Designing a minibinder for a putative phiE125 gp8 family phage protein

How can a small helical protein cover a surface that mixes oily, polar and charged groups? Burying nonpolar atoms is favorable, but polar groups need new partners to replace the water they lose. The site considered here, a helical face and neighboring loops on a putative phiE125 gp8 family phage protein from Alphaproteobacteria, poses both problems at once.

Target sequence: MRVVVITPPEPILSWDEAKAHLRLDDDEERVYVESLIAAAQGWIDGPDGWLGRSVGLQTLEFRACGFSRDLLPYRPIVSVESVTYLDRDGEEQVIDPASYEIRNGYLLPATGTSWPWLYSDDEAVRIRYVTGQETPPAAIKQAMLLLIAQWFSFRSNVAEDGAPAELPMAVEALLNTYRVWS

Starting binder, 74 residues in four helices: MSEIIELIREALRETDDDDLKGFLEALAQGANFSERAAERVIDEAEKYAKETKDPRWEEIIEAIREFFEEERRR

Computed backbone of the complex, before any changes:
Amino acid sequence: MRVVVITPPEPILSWDEAKAHLRLDDDEERVYVESLIAAAQGWIDGPDGWLGRSVGLQTLEFRACGFSRDLLPYRPIVSVESVTYLDRDGEEQVIDPASYEIRNGYLLPATGTSWPWLYSDDEAVRIRYVTGQETPPAAIKQAMLLLIAQWFSFRSNVAEDGAPAELPMAVEALLNTYRVWS
Amino acid sequence: MSEIIELIREALRETDDDDLKGFLEALAQGANFSERAAERVIDEAEKYAKETKDPRWEEIIEAIREFFEEERRR
């Protein structure tokens, strides 16, 4: 199975929130700070991210060789946009949304329906779905702000060896309760 | 990622564009921290370069992307 990012996650921190946290008086450092926001969120969010879950709203595509009761990864799940498959003739077909439902992270056939026959292919089934939260947990936002503040404090070291690479303990503590271990 | 840091440092010495410096400095922070962080900064820099239509930006960011992808294959 494989997960592909279709639409990248929306930022969960604004410039104004980071500006306030860093106590900046003007917008001169906006590009640097917004880039740090991107770095911090990129590290934790979505496929291959540190948290093992989706934080910002994003669209993913799950690809597998068959229909299963497997949990769709990178929760929380907001909605399923489409389910497509390769039929016995290898032609792409779209399943009517009324024919399936999501229950506790499982994709199930609706009552009175069954999954169609599939072409033998590693990616015969494709599920496109929206994940993440419109209002992410405050602890995740705070952890990102702490990490950004650390990077901001050590900006002058970027031109030299020895910039800090370690995860601050406060950041790890805030994030651990949300981490999905695989 | 230490090799990408060297590339970033050279680019920082050659530019006086404050916005490009901001991206490059954030990229260095990201690259010292994780590949995921670095990749996201590169994505943002590419988006910004496309909007500003500055060929020097595009050249520098493309070189960084190519080097990043080469290192990931190791």
């Amino acid at each position: 199975m494989r997960v592909v990012v279709i639409t990248p996650p929306e930022p969960i921190l604004s410039w104004d929130e980071a500006k306030a946290h860093l106590r900046l008086d003007d917008d001169e450092e906006r590009v640097y700070v917004e880039s740090l926001i991107a770095a911090a969120q990129g590290w934790i969010d979505g496929p291959d991210g540190w948290l093992g879950r989706s934080v910002g709203l994003q669209t993913l595509e799950f690809r597998a060789c068959g229909f299963s009761r497997d949990l769709l990864p990178y929760r929380p799940i907001v909605s399923v946009e489409s389910v497509t498959y390769l039929d016995r003739d290898g032609e792409e077909q779209v399943i009517d949304p009324a024919s399936y439902e999501i229950r506790n992270g499982y994709l199930l056939p609706a009552t009175g329906t069954s999954w169609p026959w599939l072409y033998s292919d590693d990616e015969a089934v494709r599920i496109r779905y929206v994940t993440g939260q419109e209002t992410p947990p405050a602890a995740i936002k705070q952890a990102m702000l702490l990490l950004i503040a650390q990077w901001f404090s050590f900006r002058s070291n970027v031109a030299e060896d020895g910039a800090p690479a370690e995860l601050p303990m406060a950041v790890e503590a805030l994030l651990n309760t949300y981490r999905v271990w695989s | 990622m230490s090799e990408i840091i060297e590339l970033i440092r050279e680019a920082l010495r050659e530019t006086d564009d404050d916005d490009l410096k901001g991206f490059l400095e954030a990229l260095a922070q990201g690259a010292n921290f994780s590949e995921r962080a670095a990749e996201r900064v590169i994505d943002e820099a590419e988006k910004y370069a496309k909007e500003t239509k500055d060929p020097r930006w595009e050249e520098i960011i493309e070189a960084i992307r190519e080097f990043f992808e080469e290192e990931r294959r190791r």

All structures and binding outcomes described here come from computation, and none has been measured. Each trial mutates the running best, initially the starting binder, and is compared with it. Mutations always refer to the binder.

Trial 1. What does D19G+G22A+E25H do in helix 2?

Result: Computed binding goes down sharply, and the variant cannot be placed reliably on the target. In the starting binder, Asp19 rests against target Val31, Gly22 grazes target Tyr32 and Arg155, and Glu25 forms a salt bridge with that arginine. Histidine lacks the negative charge for this pairing, a plausible cost, although the other mutations may contribute.

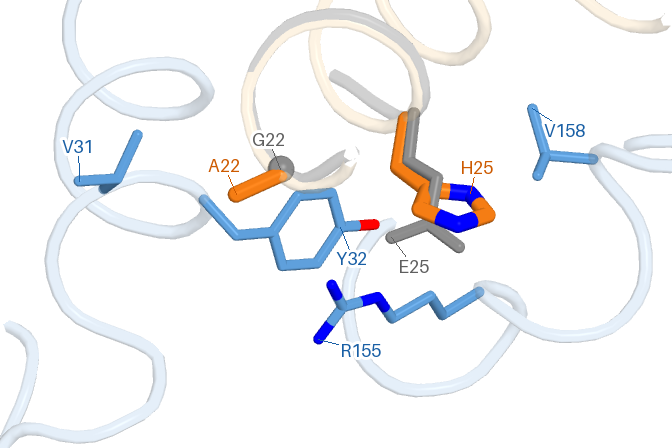
E25H and G22A laid onto the earlier pose near target Tyr32 and Arg155, with old side chains gray, new ones orange and target residues blue. These views use one predicted model apiece and draw its polar contacts as dashes; the text follows the consensus of the predictions, so the two can differ.

Trial 2. How does Q29I+E44Y+I60V fare?

Result: The variant is a better predicted binder and becomes the running best. Binder Gln29, in helix 2, hydrogen bonds to target Tyr32 and the backbone of target Trp151, whereas Ile29 simply lies against the tryptophan. In helix 3, replacing Glu44 with tyrosine trades contact with target Ala38 for contact with target Glu34 and Ser35, including a hydrogen bond to Glu34. Binder position 60 stays off the interface. Nonpolar packing at 29 and removal of an acid near target Glu34 may both help, but neither is isolated.

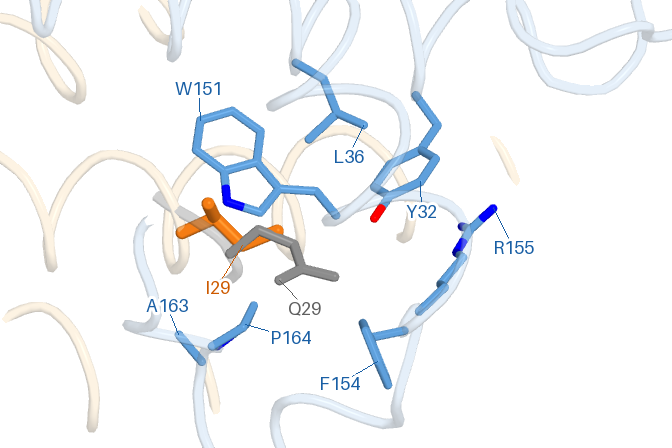
Q29I beside target Tyr32, Leu36 and Trp151.

Trial 3. What follows from E25Q+A37D?

Result: This is a far poorer predicted binder, with no dependable bound arrangement. Glutamine keeps the shape of binder Glu25 but drops the charge that pairs with target Arg155. Binder Ala37, in helix 3, sits against target Ala39 and Trp43, where an aspartate is probably costly to bury. Either mutation could account for the loss.

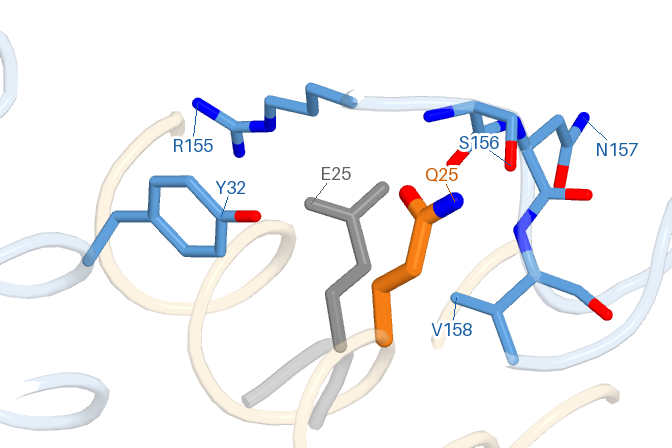
E25Q laid onto the earlier pose near target Tyr32, Arg155 and Val158.

Trial 4. What is the effect of A26N+R36M?

Result: The pair is predicted to destabilize the complex greatly. Binder Ala26, in helix 2, nestles among target Tyr32, Ser35 and Leu36. Asn26 keeps those neighbors and adds hydrogen bonds to Ser35 and the Tyr32 backbone. In helix 3, Met36 still touches target Gly42 but loses the arginine's hydrogen bond to the backbone of target Pro47. New hydrogen bonds are thus no guarantee of improvement.

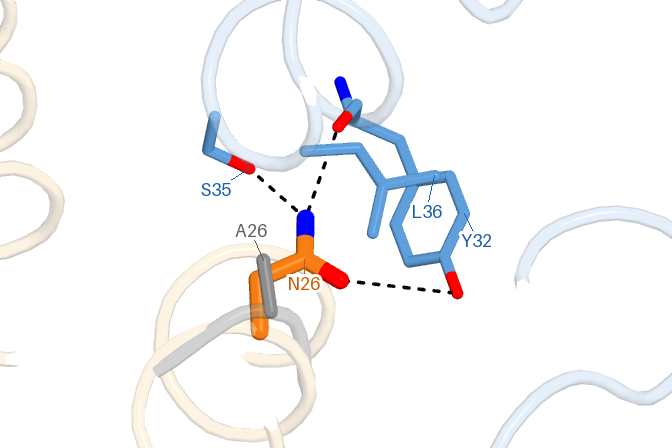
A26N among target Tyr32, Ser35 and Leu36.

Trial 5. What happens with A26R alone?

Result: Computed binding falls steeply, and no trustworthy pose emerges. A long, charged arginine probably cannot fit where the methyl group of binder Ala26 meets the target helix.

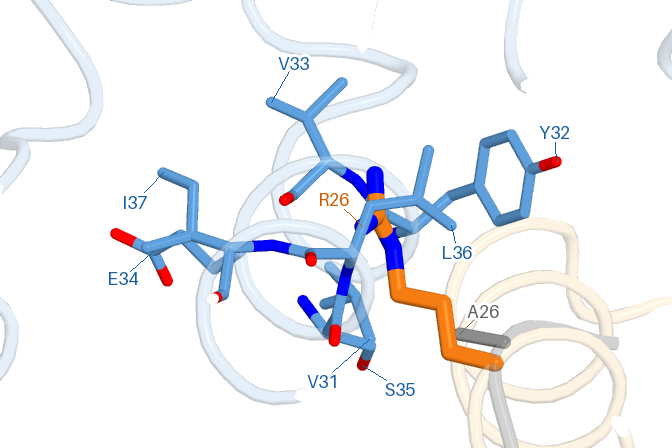
A26R laid onto the earlier pose beside target Tyr32, Ser35 and Leu36.

Trial 6. How does the complex respond to F33E+R40K+V41A?

Result: It is predicted to be much less stable, and its geometry becomes uncertain. Binder Phe33, in helix 2, lies against target Trp43, Trp151 and Ala165, an unpromising setting for a carboxylate. Binder Arg40 and Val41 cover the target helix around Ala38, so shortening them may cost packing as well.

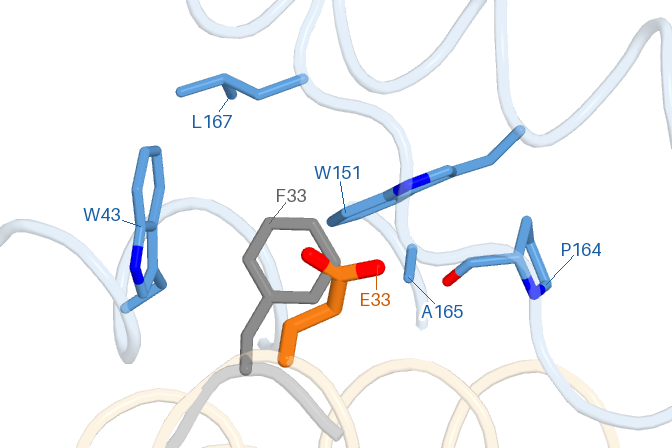
F33E laid onto the earlier pose near target Trp43, Trp151 and Ala165.

Trial 7. What does K47M do in helix 3?

Result: Computed binding is about the same, and the mutation is not kept. Binder Lys47 only brushes target Glu10 in this design, and methionine finds no lasting partner, so little seems to be lost or gained.

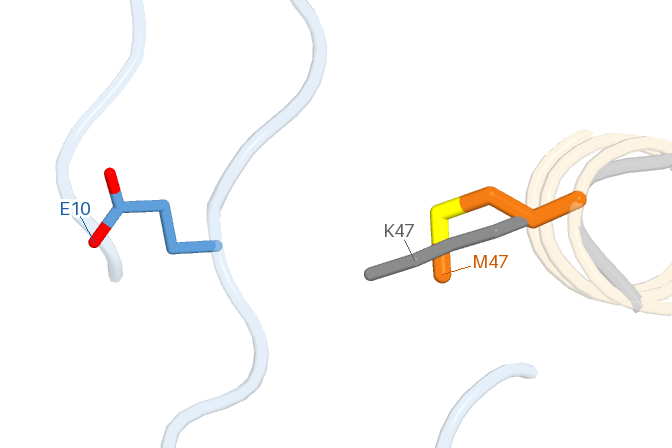
K47M near target Glu10.

Trial 8. How does A26D compare with the running best?

Result: It is a much poorer predicted binder, with no reliable placement. Aspartate is far shorter than arginine, yet it still brings extra bulk and charge to the spot beside target Tyr32 and Leu36. Crowding and the cost of shedding water are both plausible causes.

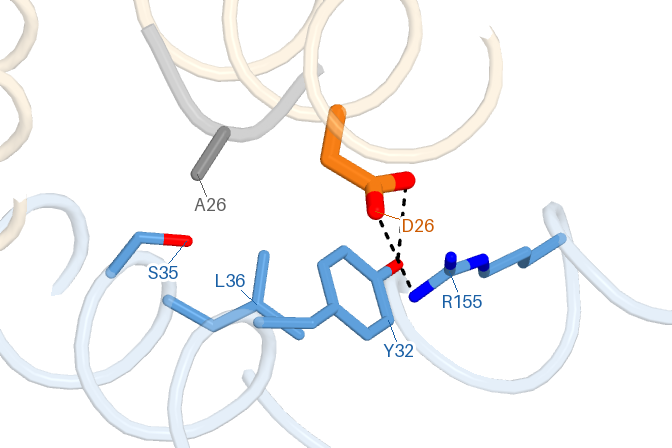
A26D with target Tyr32, Ser35, Leu36 and Arg155.

Trial 9. What about A26E, with its longer side chain?

Result: This mutation is predicted to destabilize the complex severely, leaving the pose unresolved. The added reach apparently offers no escape from the close quarters around binder Ala26, where charges of either sign fare badly.

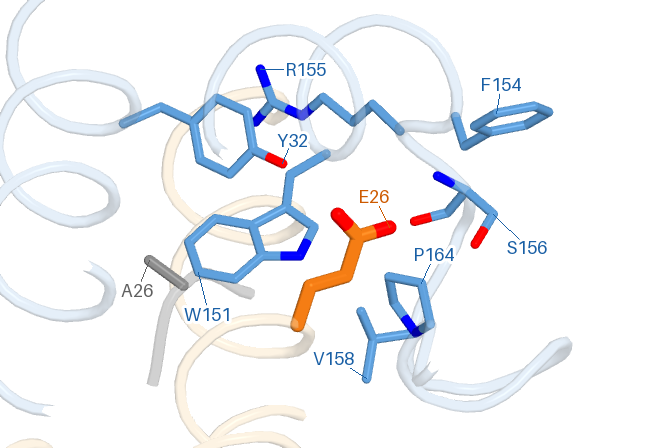
A26E laid onto the earlier pose near target Tyr32, Trp151 and Arg155.

Trial 10. What comes of I29T?

Result: Computed binding goes far down, and the binder finds no convincing position. Threonine branches like isoleucine but is smaller and carries a hydroxyl. This suggests that the nonpolar surface binder Ile29 presents to target Trp151 matters, and that threonine is too short to restore the original glutamine's hydrogen bonds.

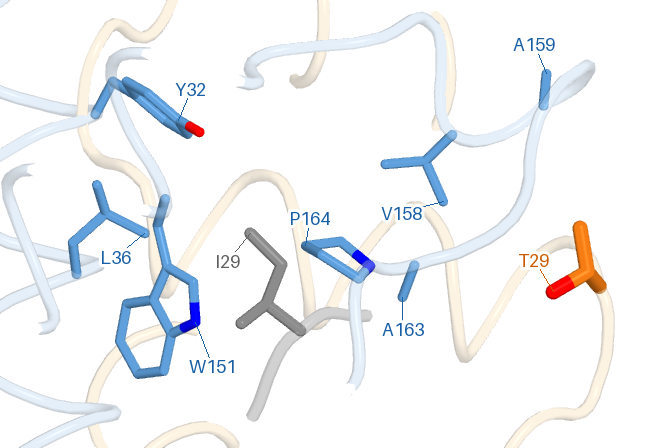
I29T laid onto the earlier pose near target Tyr32, Leu36 and Trp151.

Trial 11. What happens with F33M?

Result: The mutation is predicted to stabilize the complex and joins the running best. Binder Met33 retains the phenylalanine's contacts with target Trp43 and Trp151 while giving up target Ala165. A flexible, sulfur-containing chain may settle against the tryptophans more comfortably than a rigid ring, though the contacts alone do not explain the gain.

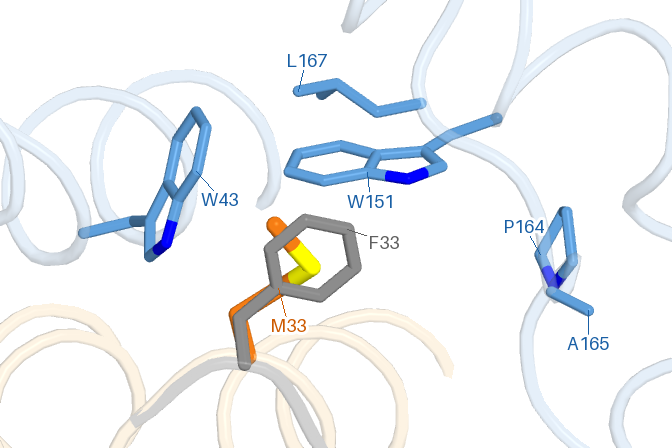
F33M beside target Trp43, Trp151 and Ala165.

Trial 12. How does R9G+I29Y+D43Q fare?

Result: The variant is a far poorer predicted binder and lacks a credible pose. Binder Arg9, in helix 1, hydrogen bonds to the backbone of target Asp161; glycine cannot replace that side chain and may loosen the helix. Tyrosine may be too large where binder Ile29 meets target Trp151 and Val158. Binder Asp43 hardly reaches target Pro8, making it a less likely cause.

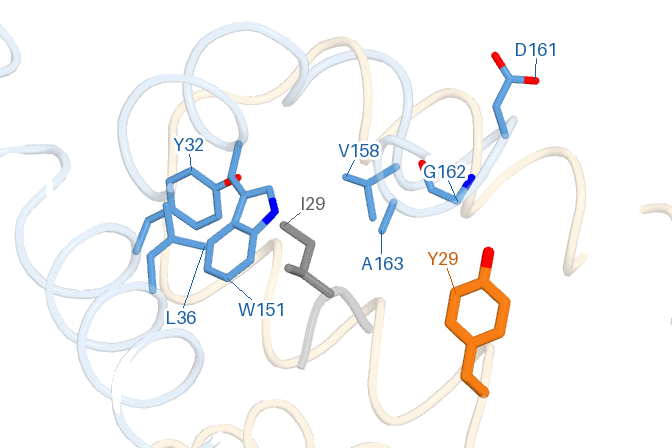
I29Y laid onto the earlier pose near target Tyr32, Trp151 and Val158.

Trial 13. What does R9A+L12V do in helix 1?

Result: Computed binding holds roughly level, and the running best stands. Binder Ala9 loses the hydrogen bond to target Asp161, and Val12 loses the leucine's faint touch on target Ala159. The arginine therefore looks dispensable, which points to glycine itself or the accompanying mutations as the trouble in trial 12.

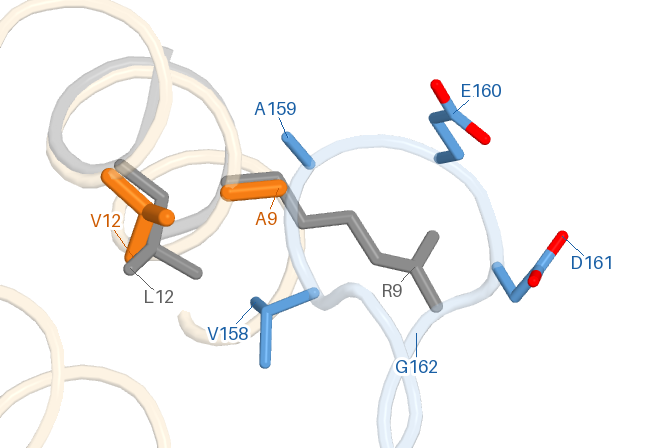
R9A and L12V beside target Val158, Ala159 and Asp161.

Trial 14. What is the effect of A26L+R36L+A37Q?

Result: Together they are predicted to destabilize the complex greatly, and no clear pose remains. Binder Ala26 and Ala37 both give way to larger residues directly against the target helix. Leu36 also cannot reproduce the arginine's hydrogen bond to target Pro47 or its salt bridge with target Asp48. Crowding fits the earlier results, but the causes cannot be separated.

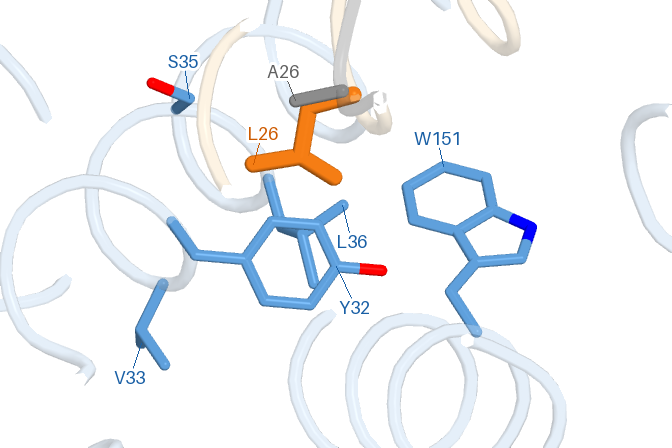
A26L laid onto the earlier pose among target Tyr32, Ser35 and Leu36.

Trial 15. What follows from D43A+Y44K in helix 3?

Result: Predicted binding is essentially unchanged, so neither mutation is carried forward. Binder Lys44 lies against target Glu34 and Ser35 as tyrosine does, replacing the hydrogen bond to Glu34 with a salt bridge. Binder Ala43 has no persistent contact, and binder Arg36 loses its polar links to target Pro47 and Asp48. Gains and losses may cancel.

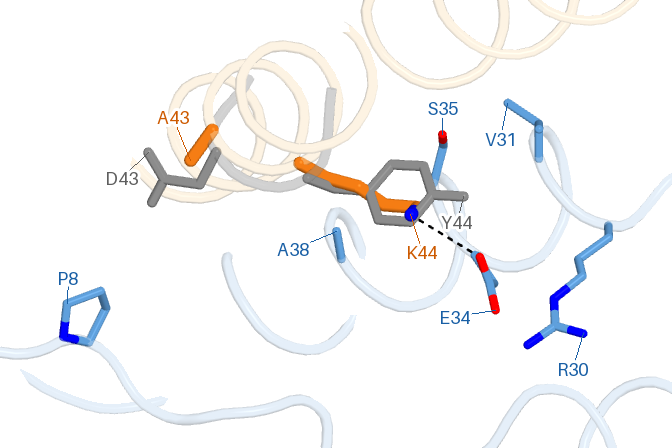
Y44K and D43A near target Pro8, Glu34 and Ser35.

Trial 16. How does A45G+R72M compare with the running best?

Result: Computed binding goes up, and both mutations are kept. Neither binder position 45, in helix 3, nor 72, in helix 4, holds a contact with the target before or after. Elsewhere, binder Glu25 and Val41 lose packing against target Tyr32 and Ser35, respectively. The contacts do not explain the improvement; a subtle adjustment within the binder is one possibility.

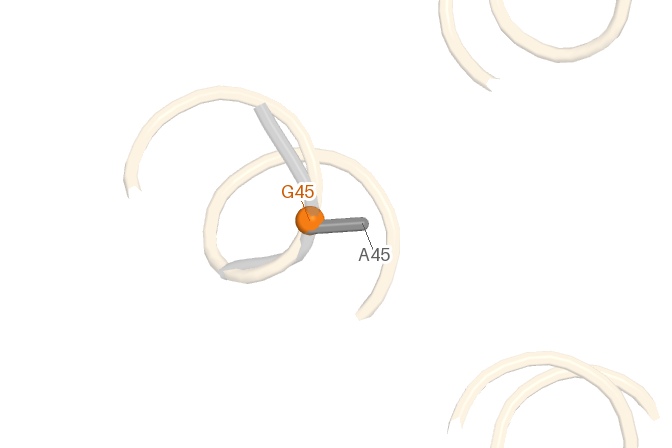
A45G, with no target residue near enough to draw.

Trial 17. What comes of L12Y+W57L?

Result: The variant is neither a better nor a poorer predicted binder, and it is set aside. Binder Tyr12 touches target Val158 just as leucine does. In helix 4, Leu57 gives up the tryptophan's contact with target Val31, while binder Glu25 regains target Tyr32. Both mutated positions appear to allow some latitude.

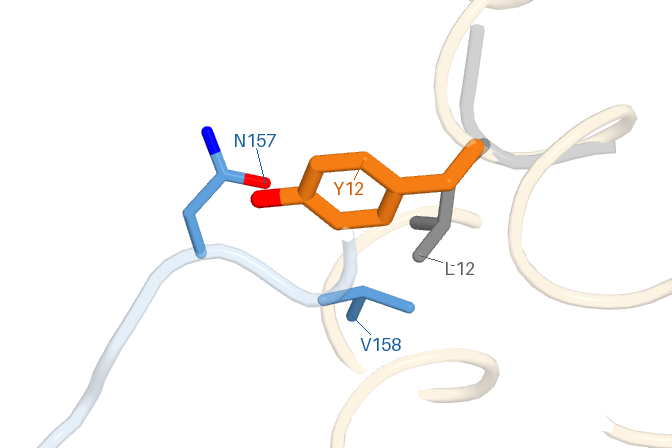
L12Y beside target Asn157 and Val158.

Trial 18. What happens with I5S+E25R+A37Y?

Result: Computed binding drops a long way, and the running best stays. Binder Arg25 replaces the salt bridge to target Arg155 with a like charge. Binder Tyr37 reaches target Asp48 and hydrogen bonds to its backbone, but leaves target Ala39. Binder Arg36 and Lys47 lose their polar links to target Pro47 and Glu10, respectively, and position 5 remains off the interface. Charge repulsion and displacement by the bulky ring are both reasonable suspects.

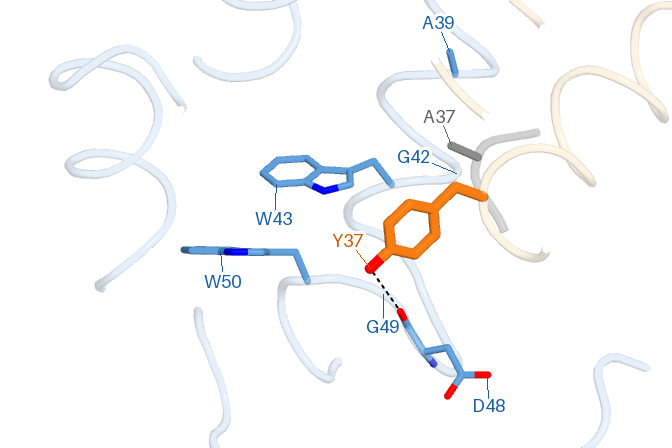
A37Y among target Ala39, Gly42, Trp43 and Asp48.

The best design overall carries Q29I+F33M+E44Y+A45G+I60V+R72M, gathered in trials 2, 11 and 16. It is a far better predicted binder than the start, and its interface is modelled with confidence.

Final sequence: MSEIIELIREALRETDDDDLKGFLEALAIGANMSERAAERVIDYGEKYAKETKDPRWEEVIEAIREFFEEEMRR

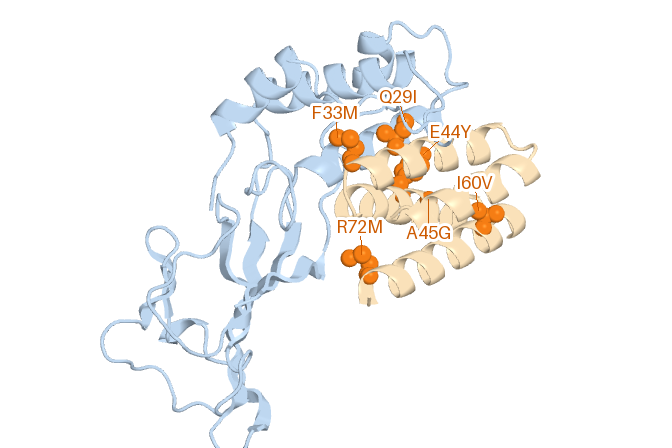
The final complex, with the target pale blue, the binder pale orange and side chains that differ from the start as orange spheres.

What does this target want from a binder? The predictions favor an interface carried by binder helices 2 and 3, with small residues where they meet the target helix. The clearest case is alanine at 26, facing target Tyr32, Ser35 and Leu36. Alanine also looks preferable at 37, though its replacements are tested only alongside other mutations. Against target Trp43 and Trp151, the predictions favor medium-sized nonpolar side chains, with methionine at 33 touching both and isoleucine at 29 touching Trp151.

Around this center, the favored design complements the target's charges: binder Glu25 pairs with target Arg155, binder Arg36 with target Asp48, and binder Tyr44 with target Glu34, where lysine appears to serve too. Binder Arg40 and Val41 add packing along the target helix. These preferences rest on combined mutations and are less certain. Binder positions 9, 12, 43, 47 and 57 each accept at least one substitution with little predicted effect. The changes to avoid are added bulk or charge at 26 and a short polar residue at 29, and probably also enlarging 37, burying an acid at 33 or removing the negative charge at 25.